# Editing an antibody Fv against a DUF397 domain-containing protein

The surface covered by the antibody on this DUF397 domain-containing protein consisted of several strands, adjoining loops and the C-terminal tail. Acidic and basic side chains lay among aromatic rings and a cysteine, offering both polar partners and nonpolar surface.

Target sequence: MTAPEFLTFVRHVDGLRYHFERCGERNGRPAYRRSDGNVWCVWSSAEGWHCEGSDGVVNSRPVGSHGGGLAPPATVWRSFKNGRSYLYDVRFPAPEA

Starting Fv sequences: VH: QVQLQESGPGLVKPSETLSLTCTVSGFISDRYIYHWVRQAPGKGLEWLGVIFGNGKTFYNTPFTSRLTISVDTSKNQFSLKLSSVTAADTAVYYCARARGHSFKHWGQGTLVTVSS VL: EIVLTQSPDFQSVTPKEKVTITCRASQSVNNFLHWYQQKPDQSPKLLIKHATELVSGIPSRFSGSGSGTDFTLTINSLEAEDAATYYCQQSDSFPYTFGQGTKLEIK

The predicted pose of the binder on its target:
């Protein structure tokens, strides 16, 4: 039973997609890096599952309580940027062949 | 298994534009990132740049003024143009596809010679 | 730009021996270091990703280790088909860079 190799954020308003690859672990759970390298999806005891930029500032969280899961929740996430919020669906696409 | 194939002229005159196309079996997808890498004869690998399926690009620093990478999703192709070429641009040019940050799928490479 | 320095540039080795190739990064690349094999007149082939993850279909005699700035590719029992040039590549930040290569020949 292994963590998914990839995950995808799909923005509700326009379908914009962001793709992440598993790239090791953080705090005993998988860590994921966005394909352009600017954003991380990780777990911590303080924040639970979240995304953060290279500066460590949290910019996305799952909506609702999904605390101790061993993988990022495949559910709706909320992102905040420049005083606006956006919703995304998070999904686990098939592994690369 | 995905296949990548480079095509374009094998001989380019100095000061002209080197133009190559990579054809991807299947389709271009925003899930993958598409790279150009070159290798001068007898030398090592040099990363040139990347285009994402959605058109965003990043280029290696020495090439930012001369390099254009573009994608045509309707033809399942991405392309490289390198302007103002010199003999130093003679190399085998590879296209490559990644889903993450390493290059699992490569084209066979095409030699481009810059000569009068 | 992150410079990757491989050592040695060239190594002549006997079959069945253990071979190590090193790659040193000019600054930390965490585990975003990948290894490729390139045989003459062929495209590079990905062997190891994220420093230690063996790619599906690659023989288990290949392994990778290290993190941060110092990385090693190991071939535990060399076979004749392993004669090739080996490159490390970092993906910690753009521009992506390659090491200068290590050419491995069989005695």
């Amino acid at each position: 039973m292994t963590a998914p190799e990839f995950l995808t954020f799909v923005r509700h308003v326009d379908g914009l997609r962001y793709h992440f690859e598993r790239c090791g672990e953080r705090n005993g759970r998988p860590a994921y890096r966005r394909s352009d390298g600017n954003v991380w999806c990780v777990w911590s005891s303080a924040e639970g599952w979240h995304c953060e930029g290279s500066d460590g500032v949290v910019n996305s969280r799952p909506v609702g309580s999904h605390g101790g899961g061993l993988a990022p929740p495949a559910t709706v996430w909320r992102s905040f940027k420049n005083g606006r919020s956006y919703l995304y669906d998070v999904r686990f696409p098939a592994p690369e062949a | 298994q995905v296949q990548l194939q480079e095509s374009g002229p094998g001989l380019v005159k100095p000061s002209e534009t080197l133009s190559l196309t990579c054809t991807v079996s299947g389709f271009i997808s925003d899930r993958y990132i598409y790279h150009w890498v070159r290798q001068a004869p007898g030398k090592g690998l040099e990363w040139l740049g990347v285009i994402f399926g959605n058109g965003k690009t990043f280029y290696n620093t020495p090439f930012t003024s001369r390099l254009t990478i573009s994608v045509d999703t309707s033809k399942n192709q991405f392309s490289l143009k390198l302007s103002s070429v010199t003999a130093a641009d003679t190399a085998v040019y590879y296209c490559a596809r990644a889903r993450g940050h390493s290059f699992k799928h490569w084209g066979q490479g095409t030699l481009v010679t810059v000569s009068s | 730009e992150i410079v990757l320095t491989q050592s040695p540039d060239f190594q002549s080795v006997t079959p069945k021996e253990k071979v190590t190739i090193t790659c040193r990064a000019s600054q930390s690349v965490n585990n975003f270091l990948h290894w490729y094999q390139q045989k003459p007149d062929q495209s590079p082939k990905l062997l190891i990703k994220h420093a230690t993850e063996l790619v599906s279909g690659i023989p288990s005699r290949f392994s990778g280790s290290g993190s941060g700035t110092d990385f090693t590719l190991t071939i535990n029992s060399l076979e004749a088909e392993d004669a090739a040039t080996y490159y490390c590549q970092q993906s910690d930040s753009f521009p992506y860079t390659f090491g200068q290569g290590t050419k491995l020949e069989i005695k």

All structures and binding effects described here were computed, and none was measured. Residues are numbered sequentially along each chain, without an antibody numbering scheme. Each design was made from, and compared with, the best design up to that point, called the template.

## Light-chain serine 91 to aspartate and serine 93 to glycine

In CDR-L3, Ser91 made a backbone hydrogen bond to target Arg33, while Ser93 only grazed that residue. Together, these edits within the binding region were predicted to disfavor binding strongly. No reliable binding arrangement emerged. Although aspartate can pair with arginine, position 91 may have lacked the room or solvent exposure that a carboxylate needs.

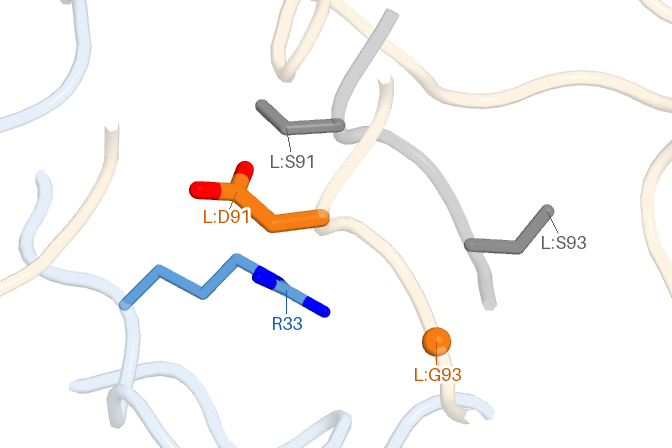
Light-chain serine 91 to aspartate and serine 93 to glycine with target Arg33, showing old side chains in gray, new ones in orange and the target in blue. Each close-up shows one of several predicted models, with close polar atoms joined by dashes; only those that persist from model to model count as bonds in the text.

## Heavy-chain arginine 99 to glutamine and light-chain serine 93 to glycine

Arg99 in CDR-H3 lay against target Phe6 and Glu96 and hydrogen-bonded to the backbone of target Ala94. Light-chain Ser93 brushed target Arg33. The variant was predicted to associate far less readily than the template, and its placement was uncertain. Glutamine may have lacked the reach and charge to hold the target's tail, or glycine may have loosened CDR-L3.

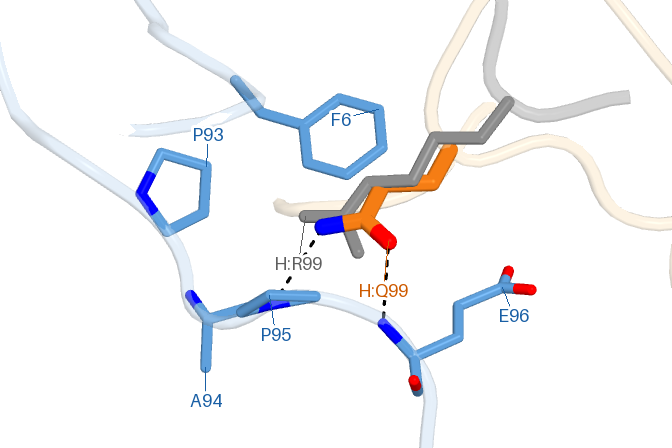
Heavy-chain arginine 99 to glutamine, with target Phe6 and Pro93 through Glu96.

## Heavy-chain arginine 31 to tryptophan and light-chain phenylalanine 32 to tryptophan

Arg31 in CDR-H1 touched target His19, and Phe32 in CDR-L1 rested against target Cys23, Arg33 and Trp40. As a result of the edits, predicted affinity was neither appreciably gained nor lost, and the template was kept.

Light-chain Trp32 retained the same partners, while heavy-chain Trp31 added target Thr8, Arg17, Arg91 and Pro93. Elsewhere, hydrogen bonds from heavy-chain Asp30 to target His19 and from light-chain Asn31 to target Cys23 disappeared, perhaps offsetting the wider packing.

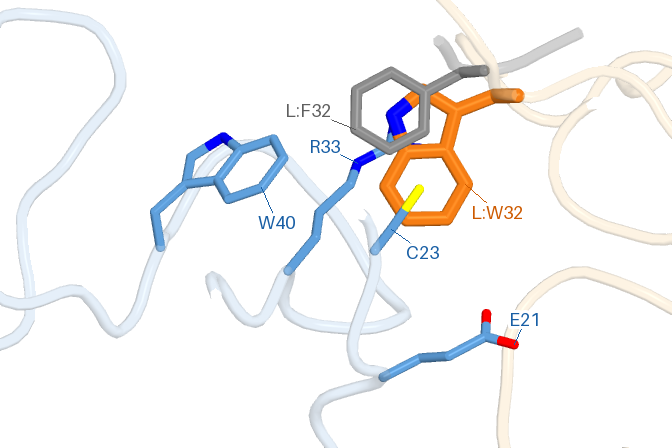
Light-chain phenylalanine 32 to tryptophan, with target Glu21, Cys23, Arg33 and Trp40.

## Light-chain serine 91 to glutamate and aspartate 92 to tyrosine

Both original CDR-L3 residues made backbone hydrogen bonds to target Arg33. Placing glutamate and tyrosine here was predicted to weigh heavily against binding, and left no well-defined complex. Side chains influence backbone shape, so the larger pair may have displaced the atoms that held the arginine.

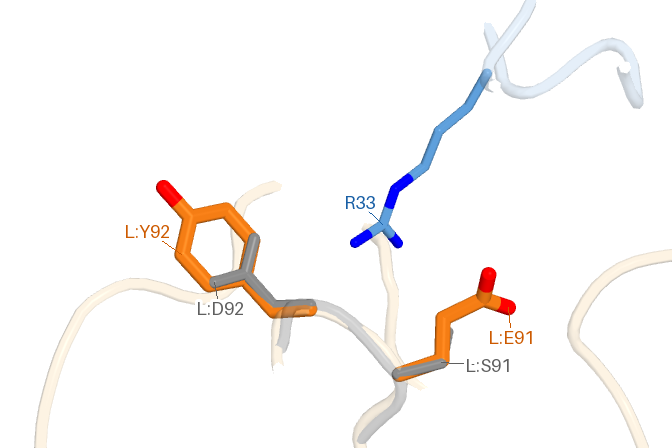
Light-chain serine 91 to glutamate and aspartate 92 to tyrosine, overlaid on the template complex with target Arg33.

## Heavy-chain arginine 31 to tyrosine and arginine 99 to leucine

Heavy-chain Arg31 contacted target His19, while Arg99 reached target Phe6, Ala94 and Glu96. This variant was expected to associate less readily than the template, and its contacts could not be assigned reliably. Leucine cannot form a side-chain hydrogen bond to the target's tail, a plausible cost, although the tyrosine's share was unknown.

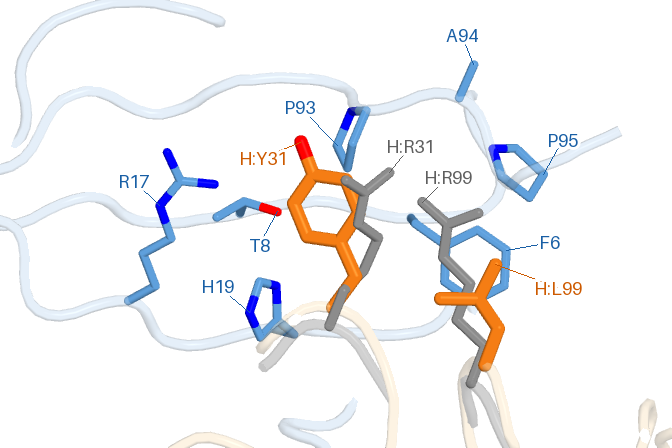
Heavy-chain arginine 31 to tyrosine and arginine 99 to leucine, with target residues including Phe6, His19 and Ala94.

## Heavy-chain tyrosine 32 to phenylalanine and light-chain asparagine 30 to aspartate

Tyr32 in CDR-H1 leaned on target Glu96, whereas Asn30 in CDR-L1 had no consistent partner. With one hydroxyl removed and a negative charge added, much of the predicted affinity was lost. The Fv had no dependable position on the target, and the original contacts did not explain so large an effect.

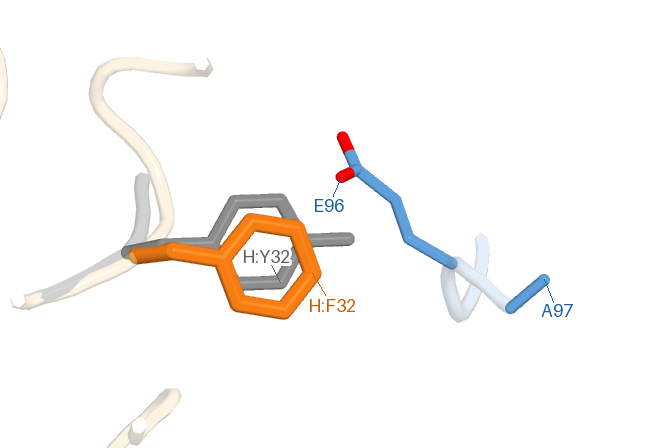
Heavy-chain tyrosine 32 to phenylalanine, with target Glu96 and Ala97.

## Heavy-chain phenylalanine 52 to tryptophan and light-chain asparagine 31 to serine

Phe52 in CDR-H2 covered target Ser35 and Asp36, and Asn31 in CDR-L1 hydrogen-bonded to the backbone of target Cys23. These interface edits were predicted to disfavor binding greatly, leaving the geometry unresolved. Tryptophan may have crowded the target loop, or serine may have been too short to preserve the hydrogen bond.

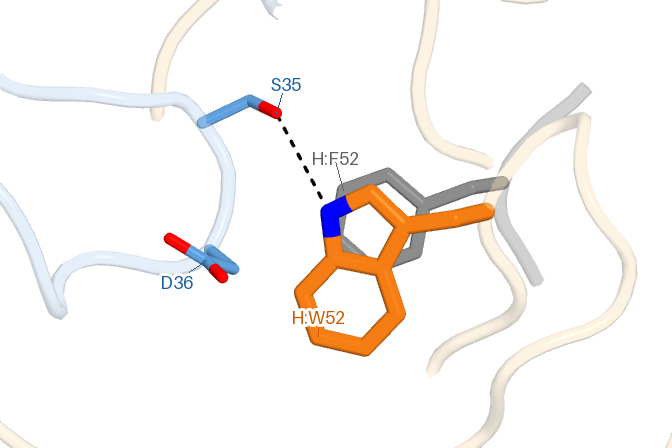
Heavy-chain phenylalanine 52 to tryptophan, with target Ser35 and Asp36.

## Light-chain asparagine 31 to tryptophan and serine 91 to glutamate

Light-chain Asn31 and Ser91 hydrogen-bonded to target Cys23 and Arg33, respectively. The variant was modelled as associating much less readily than the template. No trustworthy interface was obtained. Both edits enlarged small polar residues, which may have prevented the light chain from approaching the target's strands.

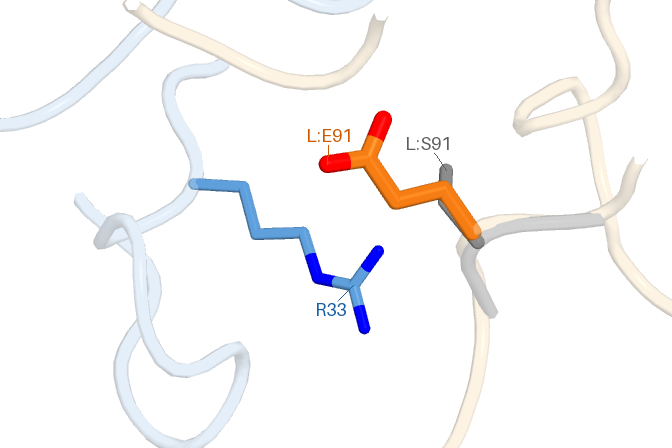
Light-chain serine 91 to glutamate, overlaid on the template complex with target Arg33.

## Heavy-chain alanine 98 to serine and light-chain asparagine 30 to aspartate

Neither Ala98 in CDR-H3 nor Asn30 in CDR-L1 touched the target consistently. As a result of the edits, computed affinity fell sharply, and the binding mode became uncertain. Direct contacts offered no explanation. Light-chain Asp30 had now appeared in two unfavorable designs, making it suspect without isolating its effect.

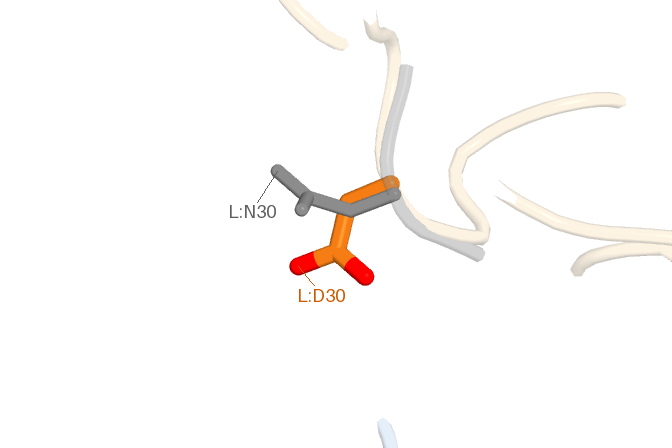
Light-chain asparagine 30 to aspartate, with no target residue near enough to be drawn.

## Light-chain serine 91 to tryptophan and aspartate 92 to tyrosine

Light-chain Ser91 and Asp92 held target Arg33 through backbone hydrogen bonds. Two aromatic residues in this part of the binding region were predicted to oppose binding strongly, and no clear arrangement was found. Every replacement tried at position 91 was larger than serine, suggesting limited space, although each came with another edit.

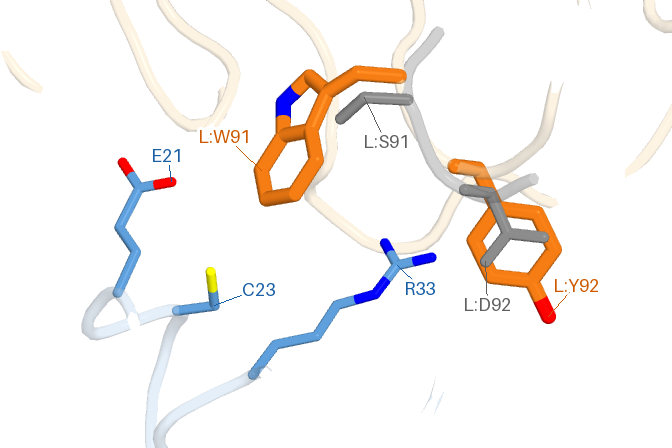
Light-chain serine 91 to tryptophan and aspartate 92 to tyrosine, with target Glu21, Cys23 and Arg33.

## Heavy-chain histidine 101 to phenylalanine and light-chain phenylalanine 94 to tyrosine

His101 in CDR-H3 lay against target Arg33 and Ser35, made a backbone hydrogen bond to target Glu21 and bonded to the backbone of target Arg34. Phe94 in CDR-L3 had no regular contact. The variant was predicted to associate more readily and became the template.

Heavy-chain Phe101 lost the bond to target Arg34 but kept the other contacts and extended its packing to target Glu21 and Cys23. In the light chain, Tyr94 grazed target Ser35, and Asp92 gained a salt bridge to target Arg33 as Ser91 lost its hydrogen bond. Broader nonpolar contact and the new bridge plausibly outweighed the losses, but neither edit could be credited alone.

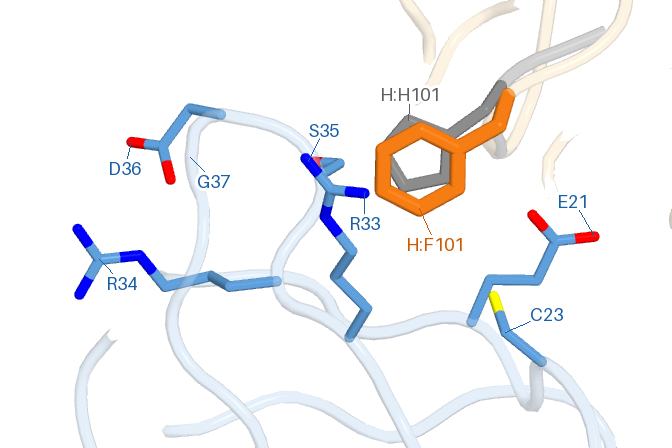
Heavy-chain histidine 101 to phenylalanine, with target Glu21, Cys23 and Arg33 through Gly37.

## Heavy-chain aspartate 30 to alanine and light-chain phenylalanine 32 to tyrosine

Asp30 in CDR-H1 made backbone and side-chain hydrogen bonds to target His19, while light-chain Phe32 covered target Cys23, Arg33 and Trp40. The edits brought a large loss of predicted affinity, with no convincing complex. Alanine removed a polar group, and tyrosine may have buried an unpaired hydroxyl where tryptophan had seemed acceptable.

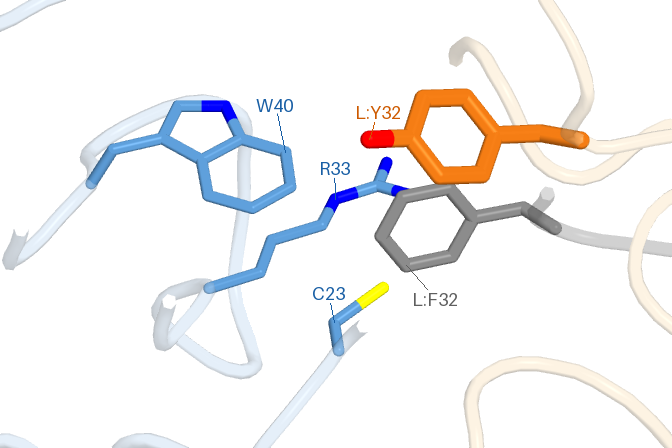
Light-chain phenylalanine 32 to tyrosine, with target Cys23, Arg33 and Trp40.

## Heavy-chain phenylalanine 101 to glycine and light-chain aspartate 92 to tryptophan

Heavy-chain Phe101 spanned target Glu21, Cys23, Arg33 and Ser35, and light-chain Asp92 held target Arg33 by a salt bridge and a backbone hydrogen bond. Editing these positions was computed to disfavor binding severely. The new contacts were indeterminate. Glycine probably left a gap and a more flexible loop, while tryptophan put bulk in place of a polar partner.

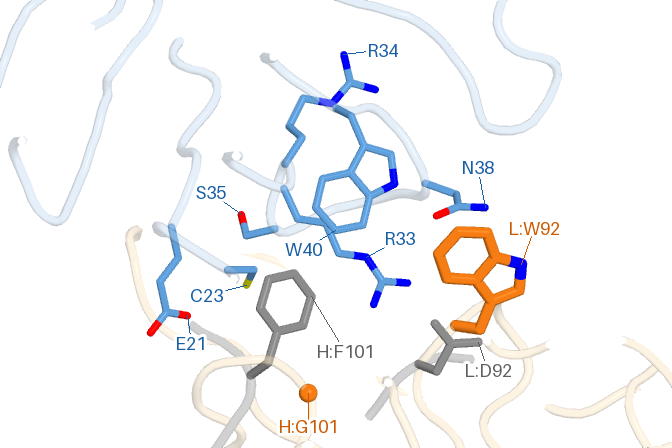
Heavy-chain phenylalanine 101 to glycine and light-chain aspartate 92 to tryptophan, with target residues including Glu21, Cys23, Arg33 and Trp40.

## Heavy-chain arginine 31 to tyrosine and phenylalanine 103 to methionine

Heavy-chain Arg31 touched target His19, while Phe103 in CDR-H3 made no persistent contact. The variant was expected to associate more readily than the template, and both edits were carried forward.

Heavy-chain Tyr31 met target Arg17, His19 and Pro93, and heavy-chain Phe101 added packing against target Arg34. Met103 had no steady partner either, but may have adjusted its loop. Tyrosine's presence here also suggested that leucine 99 had been the liability in their earlier pairing.

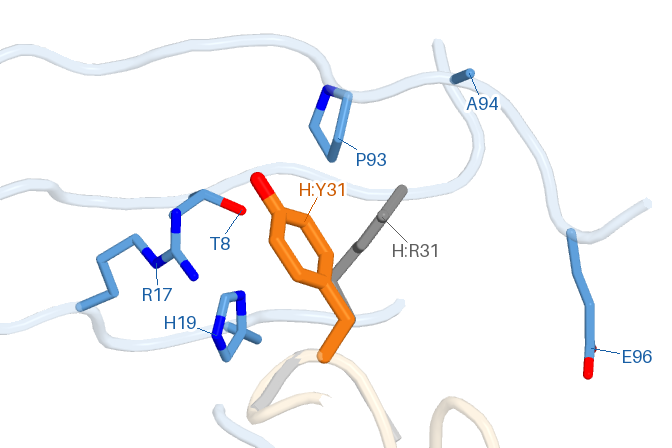
Heavy-chain arginine 31 to tyrosine, with target residues including Arg17, His19 and Pro93.

## Heavy-chain aspartate 30 to leucine and phenylalanine 101 to asparagine

In this template, heavy-chain Asp30 formed a salt bridge with target Arg17 and a backbone hydrogen bond to target His19. Phe101 covered target Glu21, Cys23 and Arg33 through Ser35. As a result of the edits, a great deal of modelled affinity was lost, and the Fv could not be placed reliably. Removing the charge, the broad ring or both probably contributed.

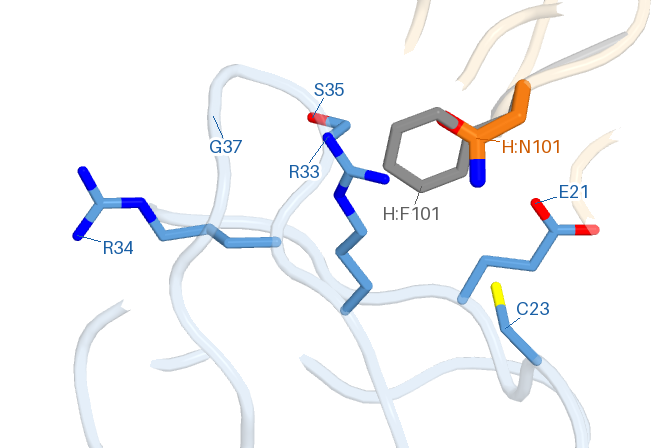
Heavy-chain phenylalanine 101 to asparagine, overlaid on the template complex with target residues including Glu21, Cys23 and Arg33.

## Heavy-chain phenylalanine 101 to arginine and light-chain aspartate 92 to asparagine

Both original residues engaged target Arg33, Phe101 as part of its broad packing surface and Asp92 through its charge and backbone. These edits within the binding region were predicted to disfavor binding strongly.

Heavy-chain Arg101 hydrogen-bonded to the backbones of target Arg34 and Gly37, but stopped packing against target Glu21 and Cys23 and brought positive charge close to target Arg33. Light-chain Asn92 replaced the salt bridge with a hydrogen bond. Light-chain Asn31 and Lys49 also lost their links to target Cys23 and Glu21, respectively. Repulsion and poorer packing probably outweighed the added bonds.

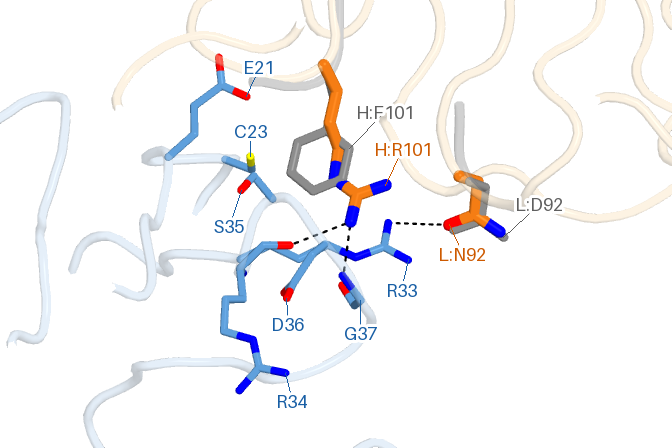
Heavy-chain phenylalanine 101 to arginine and light-chain aspartate 92 to asparagine, with target Glu21, Cys23 and Arg33 through Gly37.

## Heavy-chain tyrosine 31 to glutamate and light-chain aspartate 92 to asparagine

Heavy-chain Tyr31 rested on target Arg17, His19 and Pro93, while light-chain Asp92 formed its salt bridge with target Arg33. The variant was predicted to associate more readily than the template, and both edits were kept.

Light-chain Asn92 held target Arg33 through backbone and side-chain hydrogen bonds. In the heavy chain, Glu31 touched only target His19, Asp30 lost its backbone bond to that residue, and His105 stopped packing against target Glu96. These contacts did not readily explain the gain, although glutamate may have suited the positive charge of nearby target Arg17. The acceptance of Asn92 pointed to Arg101 as the main cost in the preceding design.

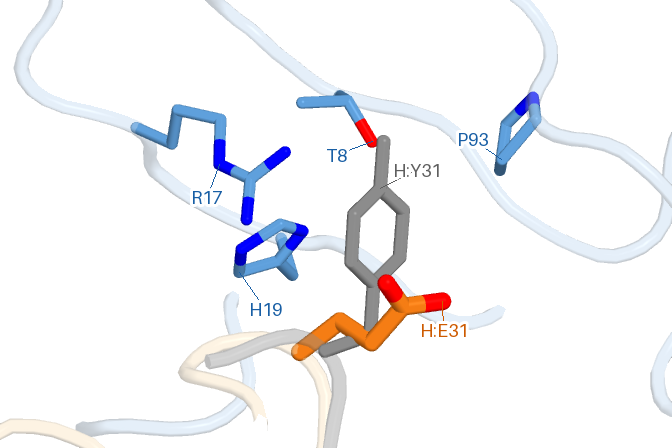
Heavy-chain tyrosine 31 to glutamate, with target Thr8, Arg17, His19 and Pro93.

## The resulting design and the target's preferences

This last design was the best overall, with far better predicted binding than the starting Fv and a confidently modelled interface. It differed by heavy-chain Glu31, Phe101 and Met103 and light-chain Asn92 and Tyr94.

Final Fv sequences: VH: QVQLQESGPGLVKPSETLSLTCTVSGFISDEYIYHWVRQAPGKGLEWLGVIFGNGKTFYNTPFTSRLTISVDTSKNQFSLKLSSVTAADTAVYYCARARGFSMKHWGQGTLVTVSS VL: EIVLTQSPDFQSVTPKEKVTITCRASQSVNNFLHWYQQKPDQSPKLLIKHATELVSGIPSRFSGSGSGTDFTLTINSLEAEDAATYYCQQSNSYPYTFGQGTKLEIK

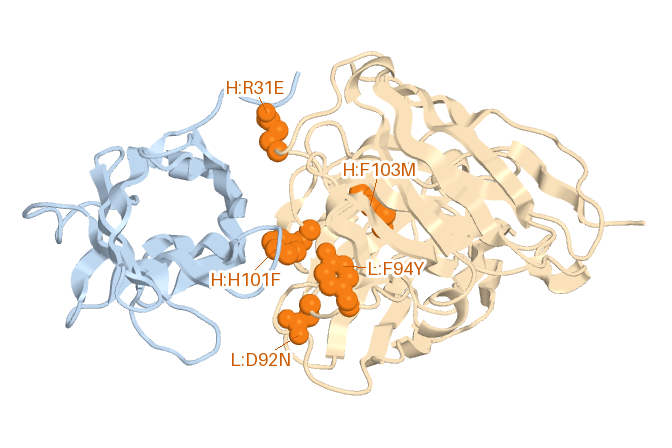
The whole final complex, with the target in pale blue, the binder in pale orange and side chains differing from the start as orange spheres.

The predictions favored aromatic packing around target Cys23 and Arg33, supplied by heavy-chain Phe101 and light-chain Phe32, with heavy-chain Phe52 covering target Ser35 and Asp36. Beside target Arg33, they favored a small serine at light-chain position 91 and a compact polar residue, not necessarily charged, at 92.

Complementary polar groups surrounded this center. Heavy-chain Asp30 engaged target Arg17 and His19, heavy-chain Arg97 and His105 held target Glu96, and heavy-chain Arg99 reached target Phe6 and Ala94. Light-chain Asn31 bonded to the backbone of target Cys23, light-chain His50 to target Glu21, and light-chain framework Lys49 paired with target Glu5 and Glu21. Heavy-chain position 31 accepted the widest range of chemistry.

Because edits came in pairs, individual liabilities remained inferences. The predictions argued against glycine, asparagine or arginine at heavy-chain 101, and against removing heavy-chain Asp30 or Arg99. In the light chain, they disfavored designs with acidic or bulky residues at 91, aromatics at 92, glycine at 93 or aspartate at 30.